# Side-chain changes in a minibinder against a bacterial DUF533 protein

The binder covered a mostly helical surface of a bacterial DUF533 domain-containing protein, where aromatic and aliphatic side chains lay among charged ones, next to a short proline-containing loop. Every structure and outcome described here was computed rather than measured, so all statements about binding are predictions.

Target sequence: MAIRLDSIAPSLAASYWGAPTSRRERATRLACELAVRGTGLAGPEVTAALEALRTSTPDRPSLRSDMERLAARLDDEYFRLDNPGREDMRQAALQTFSKARAASALTFALSSDDSQLHEAIYEAVIAMDDPSTVIQSLETALGPGD

Starting minibinder, 88 residues: GMSEEEKVKEIEKTLEKKLGENPKIAYIQKSGDFGKRKLKALFEFIKELGLNEELFEKMKKKLIELFKEKFPEFAEKYDVEEIVKELE

At the start, binder K18 in helix 1 and F45 in helix 3 touched P84 in the target loop. Binder Y27 in helix 2 lay against target F97, R101, Y122, E123 and I126. From helix 3, binder F34 met target Y78, F79 and F97, while binder R37 and K38 formed salt bridges with target D76 and D82, respectively.

## The target's P84 loop and its surroundings

The first mutant, K to F at position 18, ranked higher than the starting design. The lysine had rested on target P84 alone, whereas the phenylalanine spread across target D82, N83, P84 and R90, with a backbone hydrogen bond to R90. Binder L42 also reached target P84, although binder E21 lost its salt bridge to target R90. A broad ring probably covered this loop better than a flexible, charged chain. This mutant became the working design.

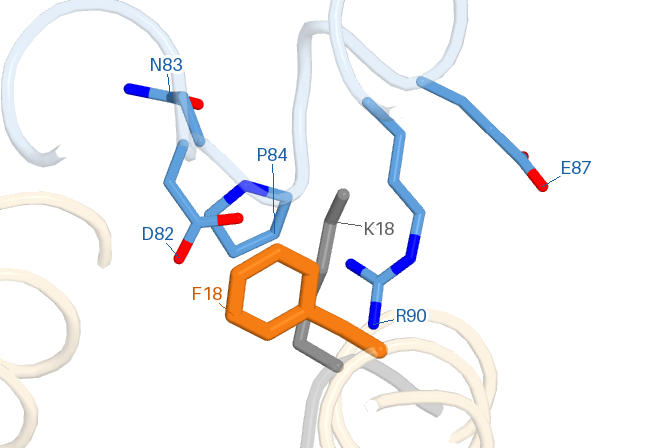
K to F at position 18, with the old side chain in gray, the new one in orange, and target D82, N83, P84, E87 and R90 in blue. In every panel, a dashed line is a polar contact in that particular model; the text counts only contacts that most of the models share.

Changing F to A at position 45 was expected to reduce affinity. The helix 3 ring had leaned on target P84, which alanine scarcely reached, and binder F18 lost its contacts with target R90. The larger side chain may both cover the proline and steady the neighbouring contacts, and F45 was retained.

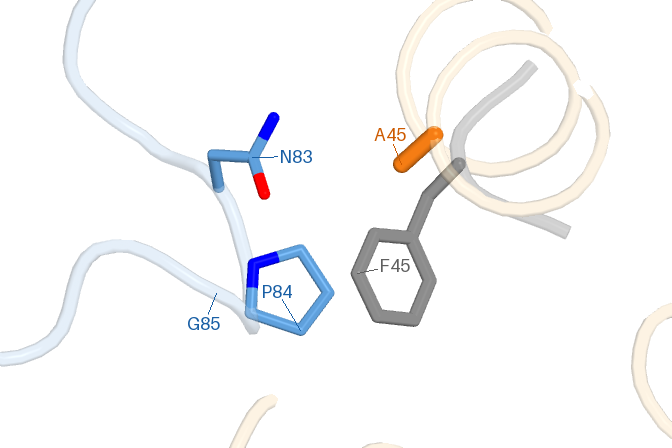
F to A at position 45, beside target N83, P84 and G85.

A mutant combining L to F at position 15 with F to V at position 18 ranked lower and was set aside. In helix 1, L15 had grazed target P84, but F15 found no lasting contact. Valine gave up the loop packing of F18 and only brushed target R90. Binder K24 gained a hydrogen bond to target S98, while binder P23 left target L94. Either change could have caused the decline.

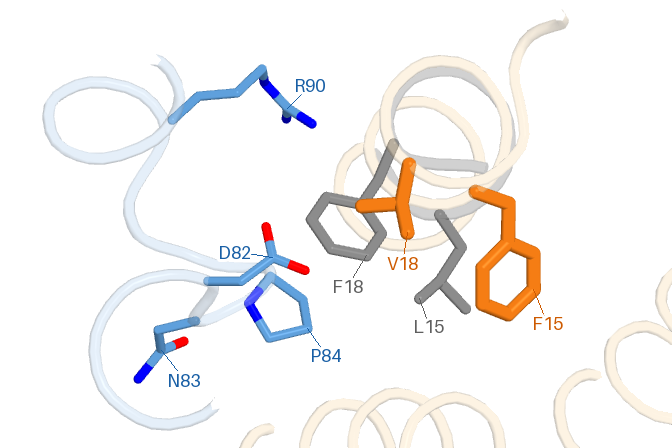
F to V at position 18 and L to F at position 15, with target D82, N83, P84 and R90.

Together, P to G at position 23 and K to R at position 38 ranked far lower. The proline, in a binder loop, had sat against target L94, while glycine made no stable contact and probably loosened the backbone. In helix 3, arginine kept the lysine's bonds to target Y78 and D82, but lost its packing against target F79 and brought positive charge near target R90. Neither change was kept.

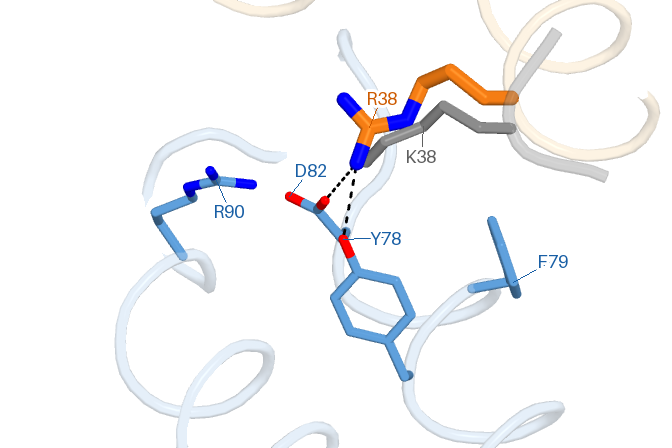
K to R at position 38, among target Y78, F79, D82 and R90.

## Helices 1 and 2 and the adjoining binder loops

With F to Y at position 18 and K to L at position 30, the ranking stayed about the same. Tyrosine preserved the packing on the target loop and hydrogen-bonded to target D82, but gave up the contacts with target R90. In helix 2, leucine touched target Y122 where lysine had touched target R4. The two changes may each have been neutral or may have cancelled out, and the working design stayed as it was.

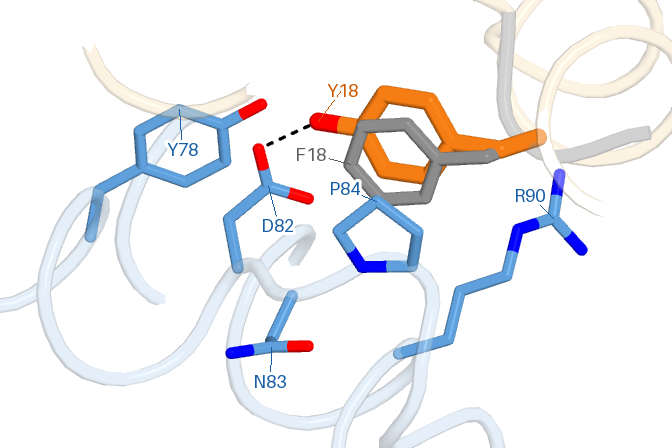
F to Y at position 18, near target Y78, D82, N83, P84 and R90.

The single change of K to E at position 30 was expected to enhance affinity. Lysine had merely lain against target R4, whereas glutamate packed against target R4 and Y122 and hydrogen-bonded to target S7 and Y122. Binder S31 added a hydrogen bond to target R4, and binder F34 reached target D75. The two target hydroxyls apparently suited a hydrogen-bond acceptor, and removing a positive charge near an arginine may also have helped. E30 joined F18 in the working design.

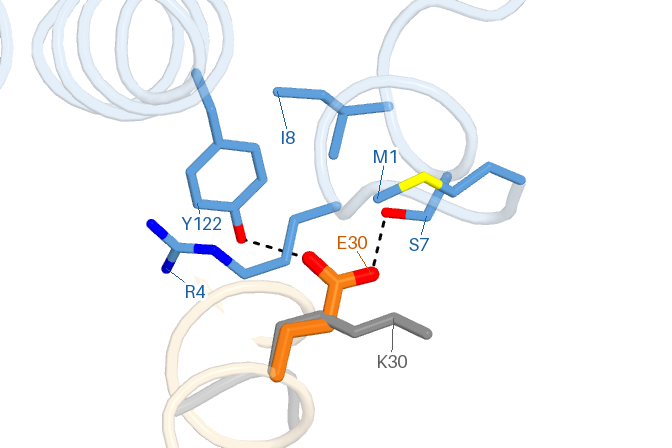
K to E at position 30, with target R4, S7, I8 and Y122.

Tried alone, L to F at position 15 ranked far lower. Leucine now packed against target P84, and phenylalanine again made no steady contact. Binder F18 lost its hold on target R90, and binder S31 its hydrogen bond to target R4. The bulkier ring may have disturbed how helix 1 sat against its neighbours, so this change could also have contributed to the earlier decline with V18. L15 stayed.

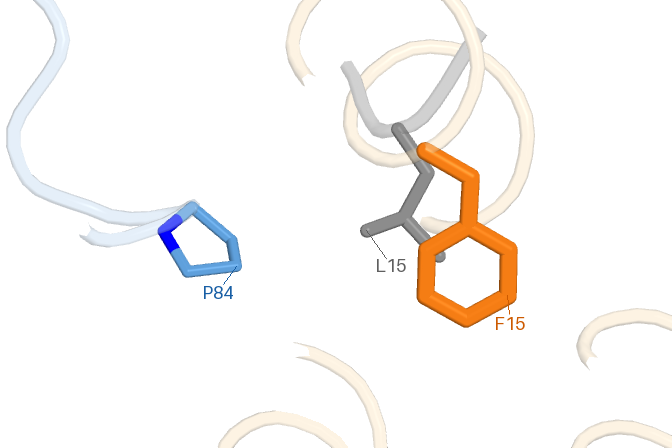
L to F at position 15, beside target P84.

The mutant carrying N to D at position 22 and S to N at position 31 ranked higher. Both positions lay in binder loops. N22 had been in marginal contact with target Y78 and R90, whereas D22 sat near the like charge of target D82. N31 hydrogen-bonded to target R4, as serine had. Binder K24 gained packing on target L94, but binder K38 lost its contacts with target Y78 and F79. These contacts did not explain the gain, and neither change could be credited alone. Both entered the working design.

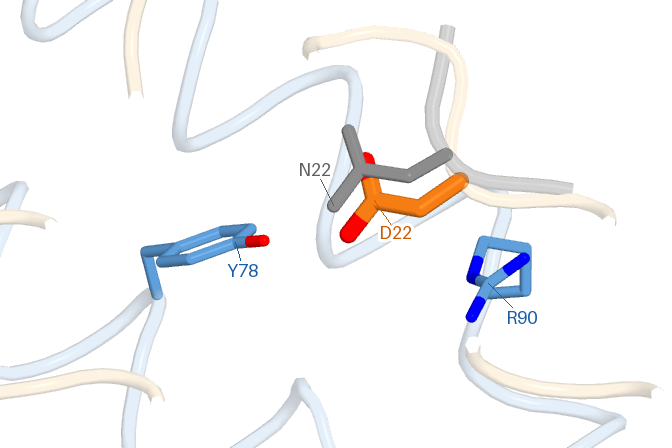
N to D at position 22, with target Y78 and R90.

## The target's aromatic patch and its borders

Pairing E to Q at position 30 with F to G at position 34 was expected to reduce affinity sharply. Glutamine reproduced the glutamate's contacts. In helix 3, however, F34 had covered target D75, Y78, F79 and F97, and glycine left only a glancing contact with F79. Binder Y27 also lost target E123. The contacts pointed to the missing ring as the likelier cause, perhaps compounded by glycine's tendency to weaken helices. The pair was dropped.

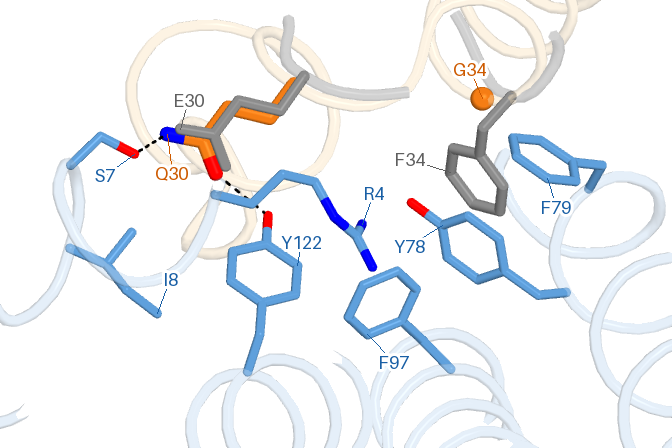
E to Q at position 30 and F to G at position 34, with target R4, S7, Y78, F79, F97 and Y122.

Next, F to V at position 18 with K to W at position 24 ranked far lower. Valine again failed to cover the target loop, only skimming target D82 and R90. Tryptophan kept the loop lysine's packing on target L94 and F97 and added target Y78, but the binder shifted and its F34 lost target D75. Both V18 mutants had thus ranked lower, although neither isolated that change. The working design kept F18 and K24.

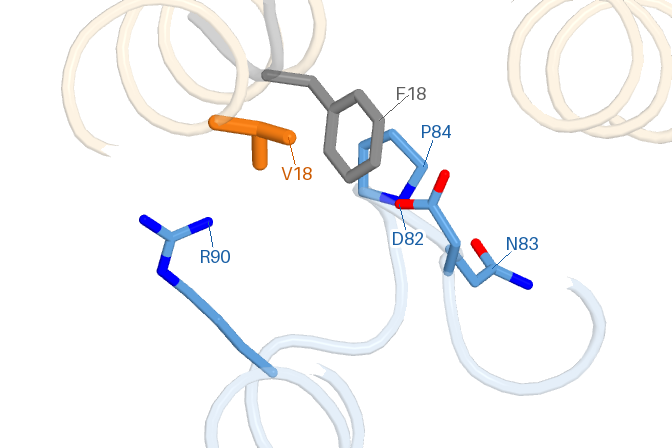
F to V at position 18, beside target D82, N83, P84 and R90.

Predicted affinity was essentially unchanged by Y to F at position 27. The helix 2 ring still lay against target F97, R101, Y122 and I126, but it lost the hydrogen bond to target R101 and all contact with target E123. This suggested that the ring's packing mattered more than the hydroxyl, whose bonds may only have repaid the cost of leaving water. Y27 was left in place.

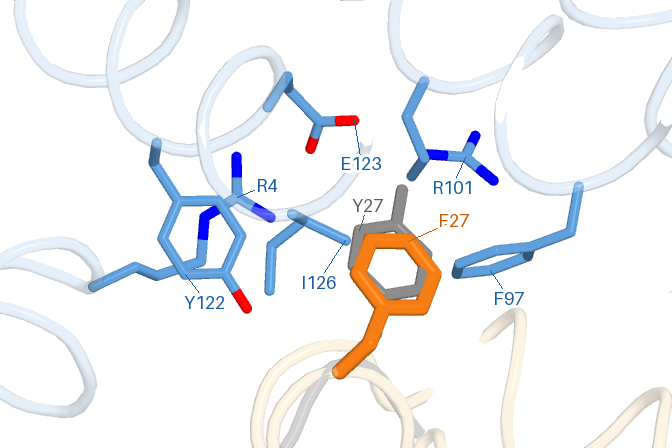
Y to F at position 27, among target F97, R101, Y122, E123 and I126.

## The sites around target D76 and S7

A mutant with F to Y at position 18 and R to Y at position 37 ranked far lower and was not kept. As before, Y18 traded contacts with target R90 for a hydrogen bond to target D82. In helix 3, Y37 retained the arginine's packing on target F79 but lost the salt bridge to target D76. Since Y18 had been tolerated in another pairing, the lost bridge was the more plausible cause.

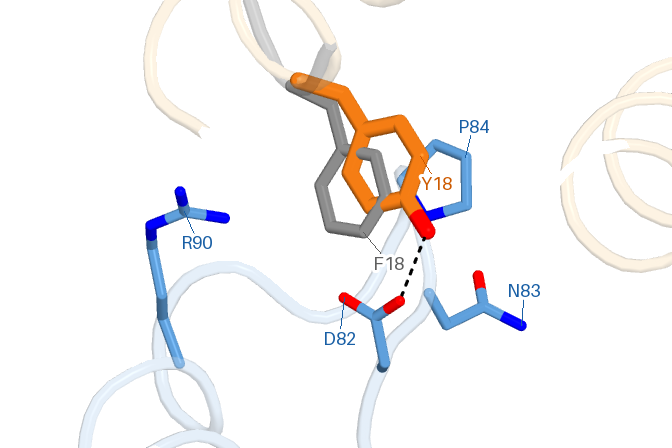
F to Y at position 18, with target D82, N83, P84 and R90.

Combining E to L at position 30 with R to P at position 37 was expected to reduce affinity greatly. The binder could not be placed reliably on the target, so no new contacts could be read. Leucine cannot make the glutamate's hydrogen bonds to target S7 and Y122, and proline would remove the bridge to target D76 and might distort helix 3. Both changes were discarded.

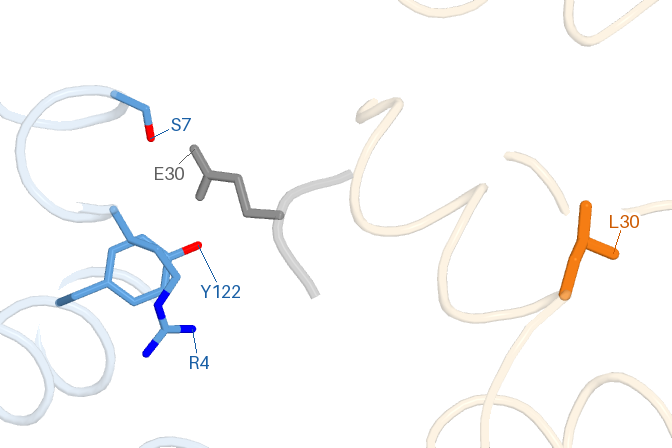
E to L at position 30, laid onto the working design's pose beside target R4, S7 and Y122.

On its own, R to V at position 37 ranked far lower. Valine still touched target F79, but the salt bridge to target D76 was gone and the binder moved. Binder T14, K24 and Y27 lost contacts with target P84, L94 and E123, respectively. Tyrosine and valine had both kept the packing without the charge, which suggested that the salt bridge helped hold the whole binder in position. R37 remained.

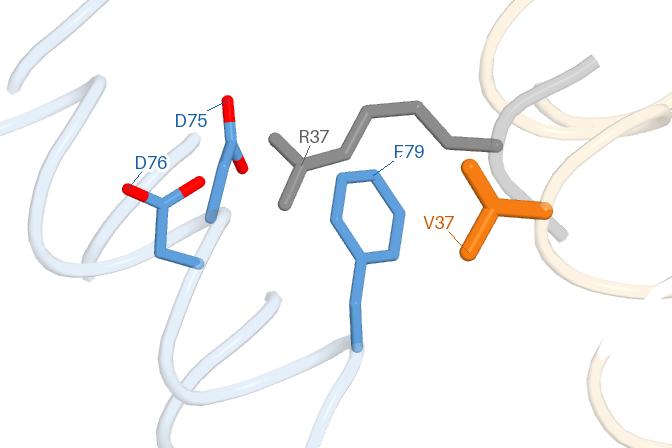
R to V at position 37, near target D75, D76 and F79.

The lone change of E to Q at position 30 ranked about level with the working design, which kept E30. Glutamine preserved the hydrogen bonds to target S7 and Y122, though it no longer packed against target R4. Hydrogen bonding therefore seemed more important here than negative charge. The result also implicated G34 in the steep fall of the earlier mutant containing Q30.

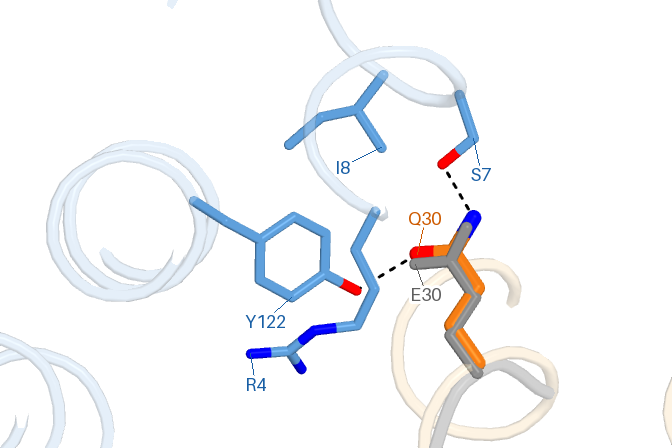
E to Q at position 30, with target R4, S7, I8 and Y122.

## Helix 3 along the target loop, and outlying contacts

Changing K to E at position 24 along with L to D at position 42 gave a mutant that ranked far lower. Binder K24 had rested on target L94 and F97, and binder L42 on target P84, but no dependable arrangement emerged for the mutant. Aspartate would put a charge at a nonpolar contact and is poorly suited to a helix, although the glutamate's share remained unknown. Neither was carried forward.

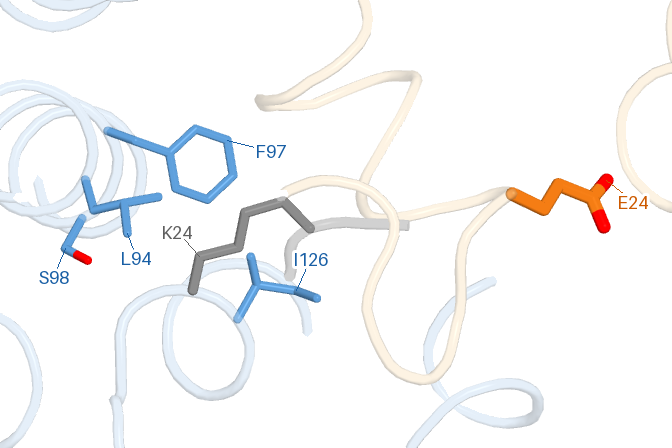
K to E at position 24, laid onto the working design's pose near target L94, F97, S98 and I126.

The combination of E to W at position 30 and F to Y at position 45 was expected to reduce affinity. Tryptophan packed against target R4 and S7 and hydrogen-bonded to S7, but lost the glutamate's contacts with target Y122. Y45 lay on target P84 as phenylalanine had. Losing target Y122 was a plausible cause, though a cost from the added hydroxyl could not be excluded. The working design was unchanged.

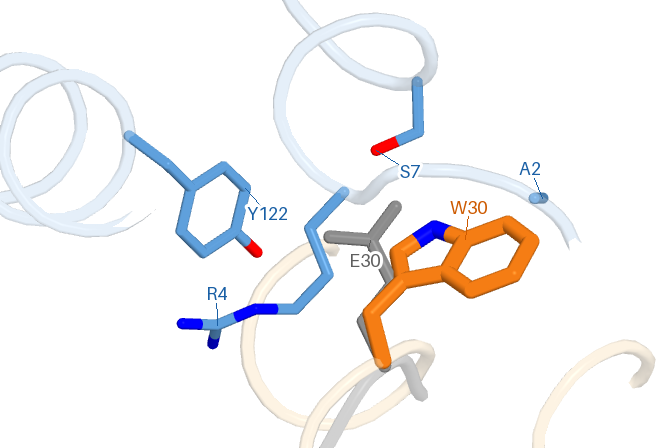
E to W at position 30, beside target A2, R4, S7 and Y122.

By itself, K to R at position 38 ranked lower and was not adopted. Arginine kept the salt bridge to target D82 and added packing and a hydrogen bond with target Y78, while binder K24 gained contacts with both. However, as in the earlier R38 mutant, its positive charge lay close to target R90. That repulsion may have outweighed the added contacts.

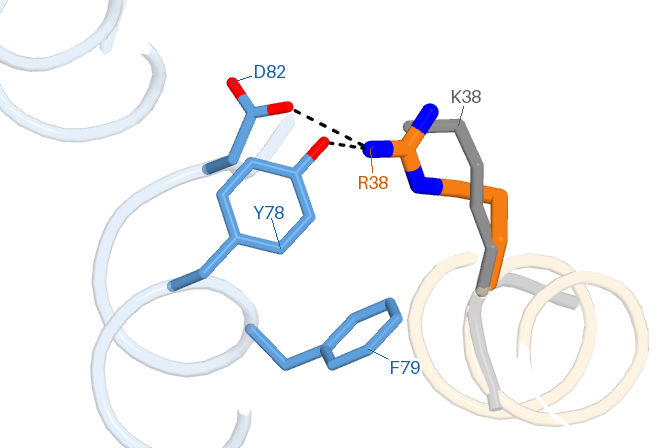
K to R at position 38, with target Y78, F79 and D82.

## The whole interface

The best design carried K to F at position 18, N to D at position 22, K to E at position 30 and S to N at position 31. It ranked far higher than the starting design, and its interface was predicted with confidence.

Final sequence: GMSEEEKVKEIEKTLEKFLGEDPKIAYIQENGDFGKRKLKALFEFIKELGLNEELFEKMKKKLIELFKEKFPEFAEKYDVEEIVKELE

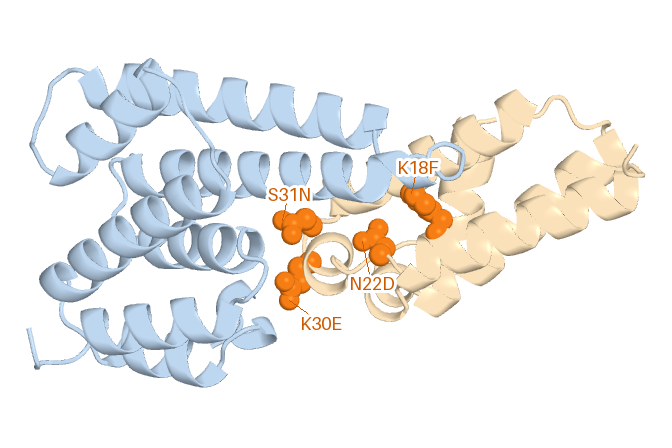
The final complex, with the target in pale blue, the binder in pale orange and the side chains that differ from the start as orange spheres.

The predictions favored a binder that surrounds target P84 with nonpolar side chains: an aromatic ring at position 18, leucines at 15 and 42, and phenylalanine at 45. They also favored rings at binder positions 27 and 34 against the target's aromatic patch, with the hydroxyl at 27 dispensable. Among polar contacts, they favored arginine at 37 for target D76, lysine at 38 for target D82, and glutamate or glutamine at 30 to bond with both target S7 and Y122. Binder D22 and N31 were favored as a pair, for reasons the contacts left unclear.

The predictions argued against replacing the interface rings with small side chains, putting phenylalanine at 15, removing the positive charge at 37, or placing arginine at 38 near target R90. Glycine at 23, tryptophan or glutamate at 24, proline at 37 and aspartate at 42 also looked best avoided, though each was seen only alongside another change.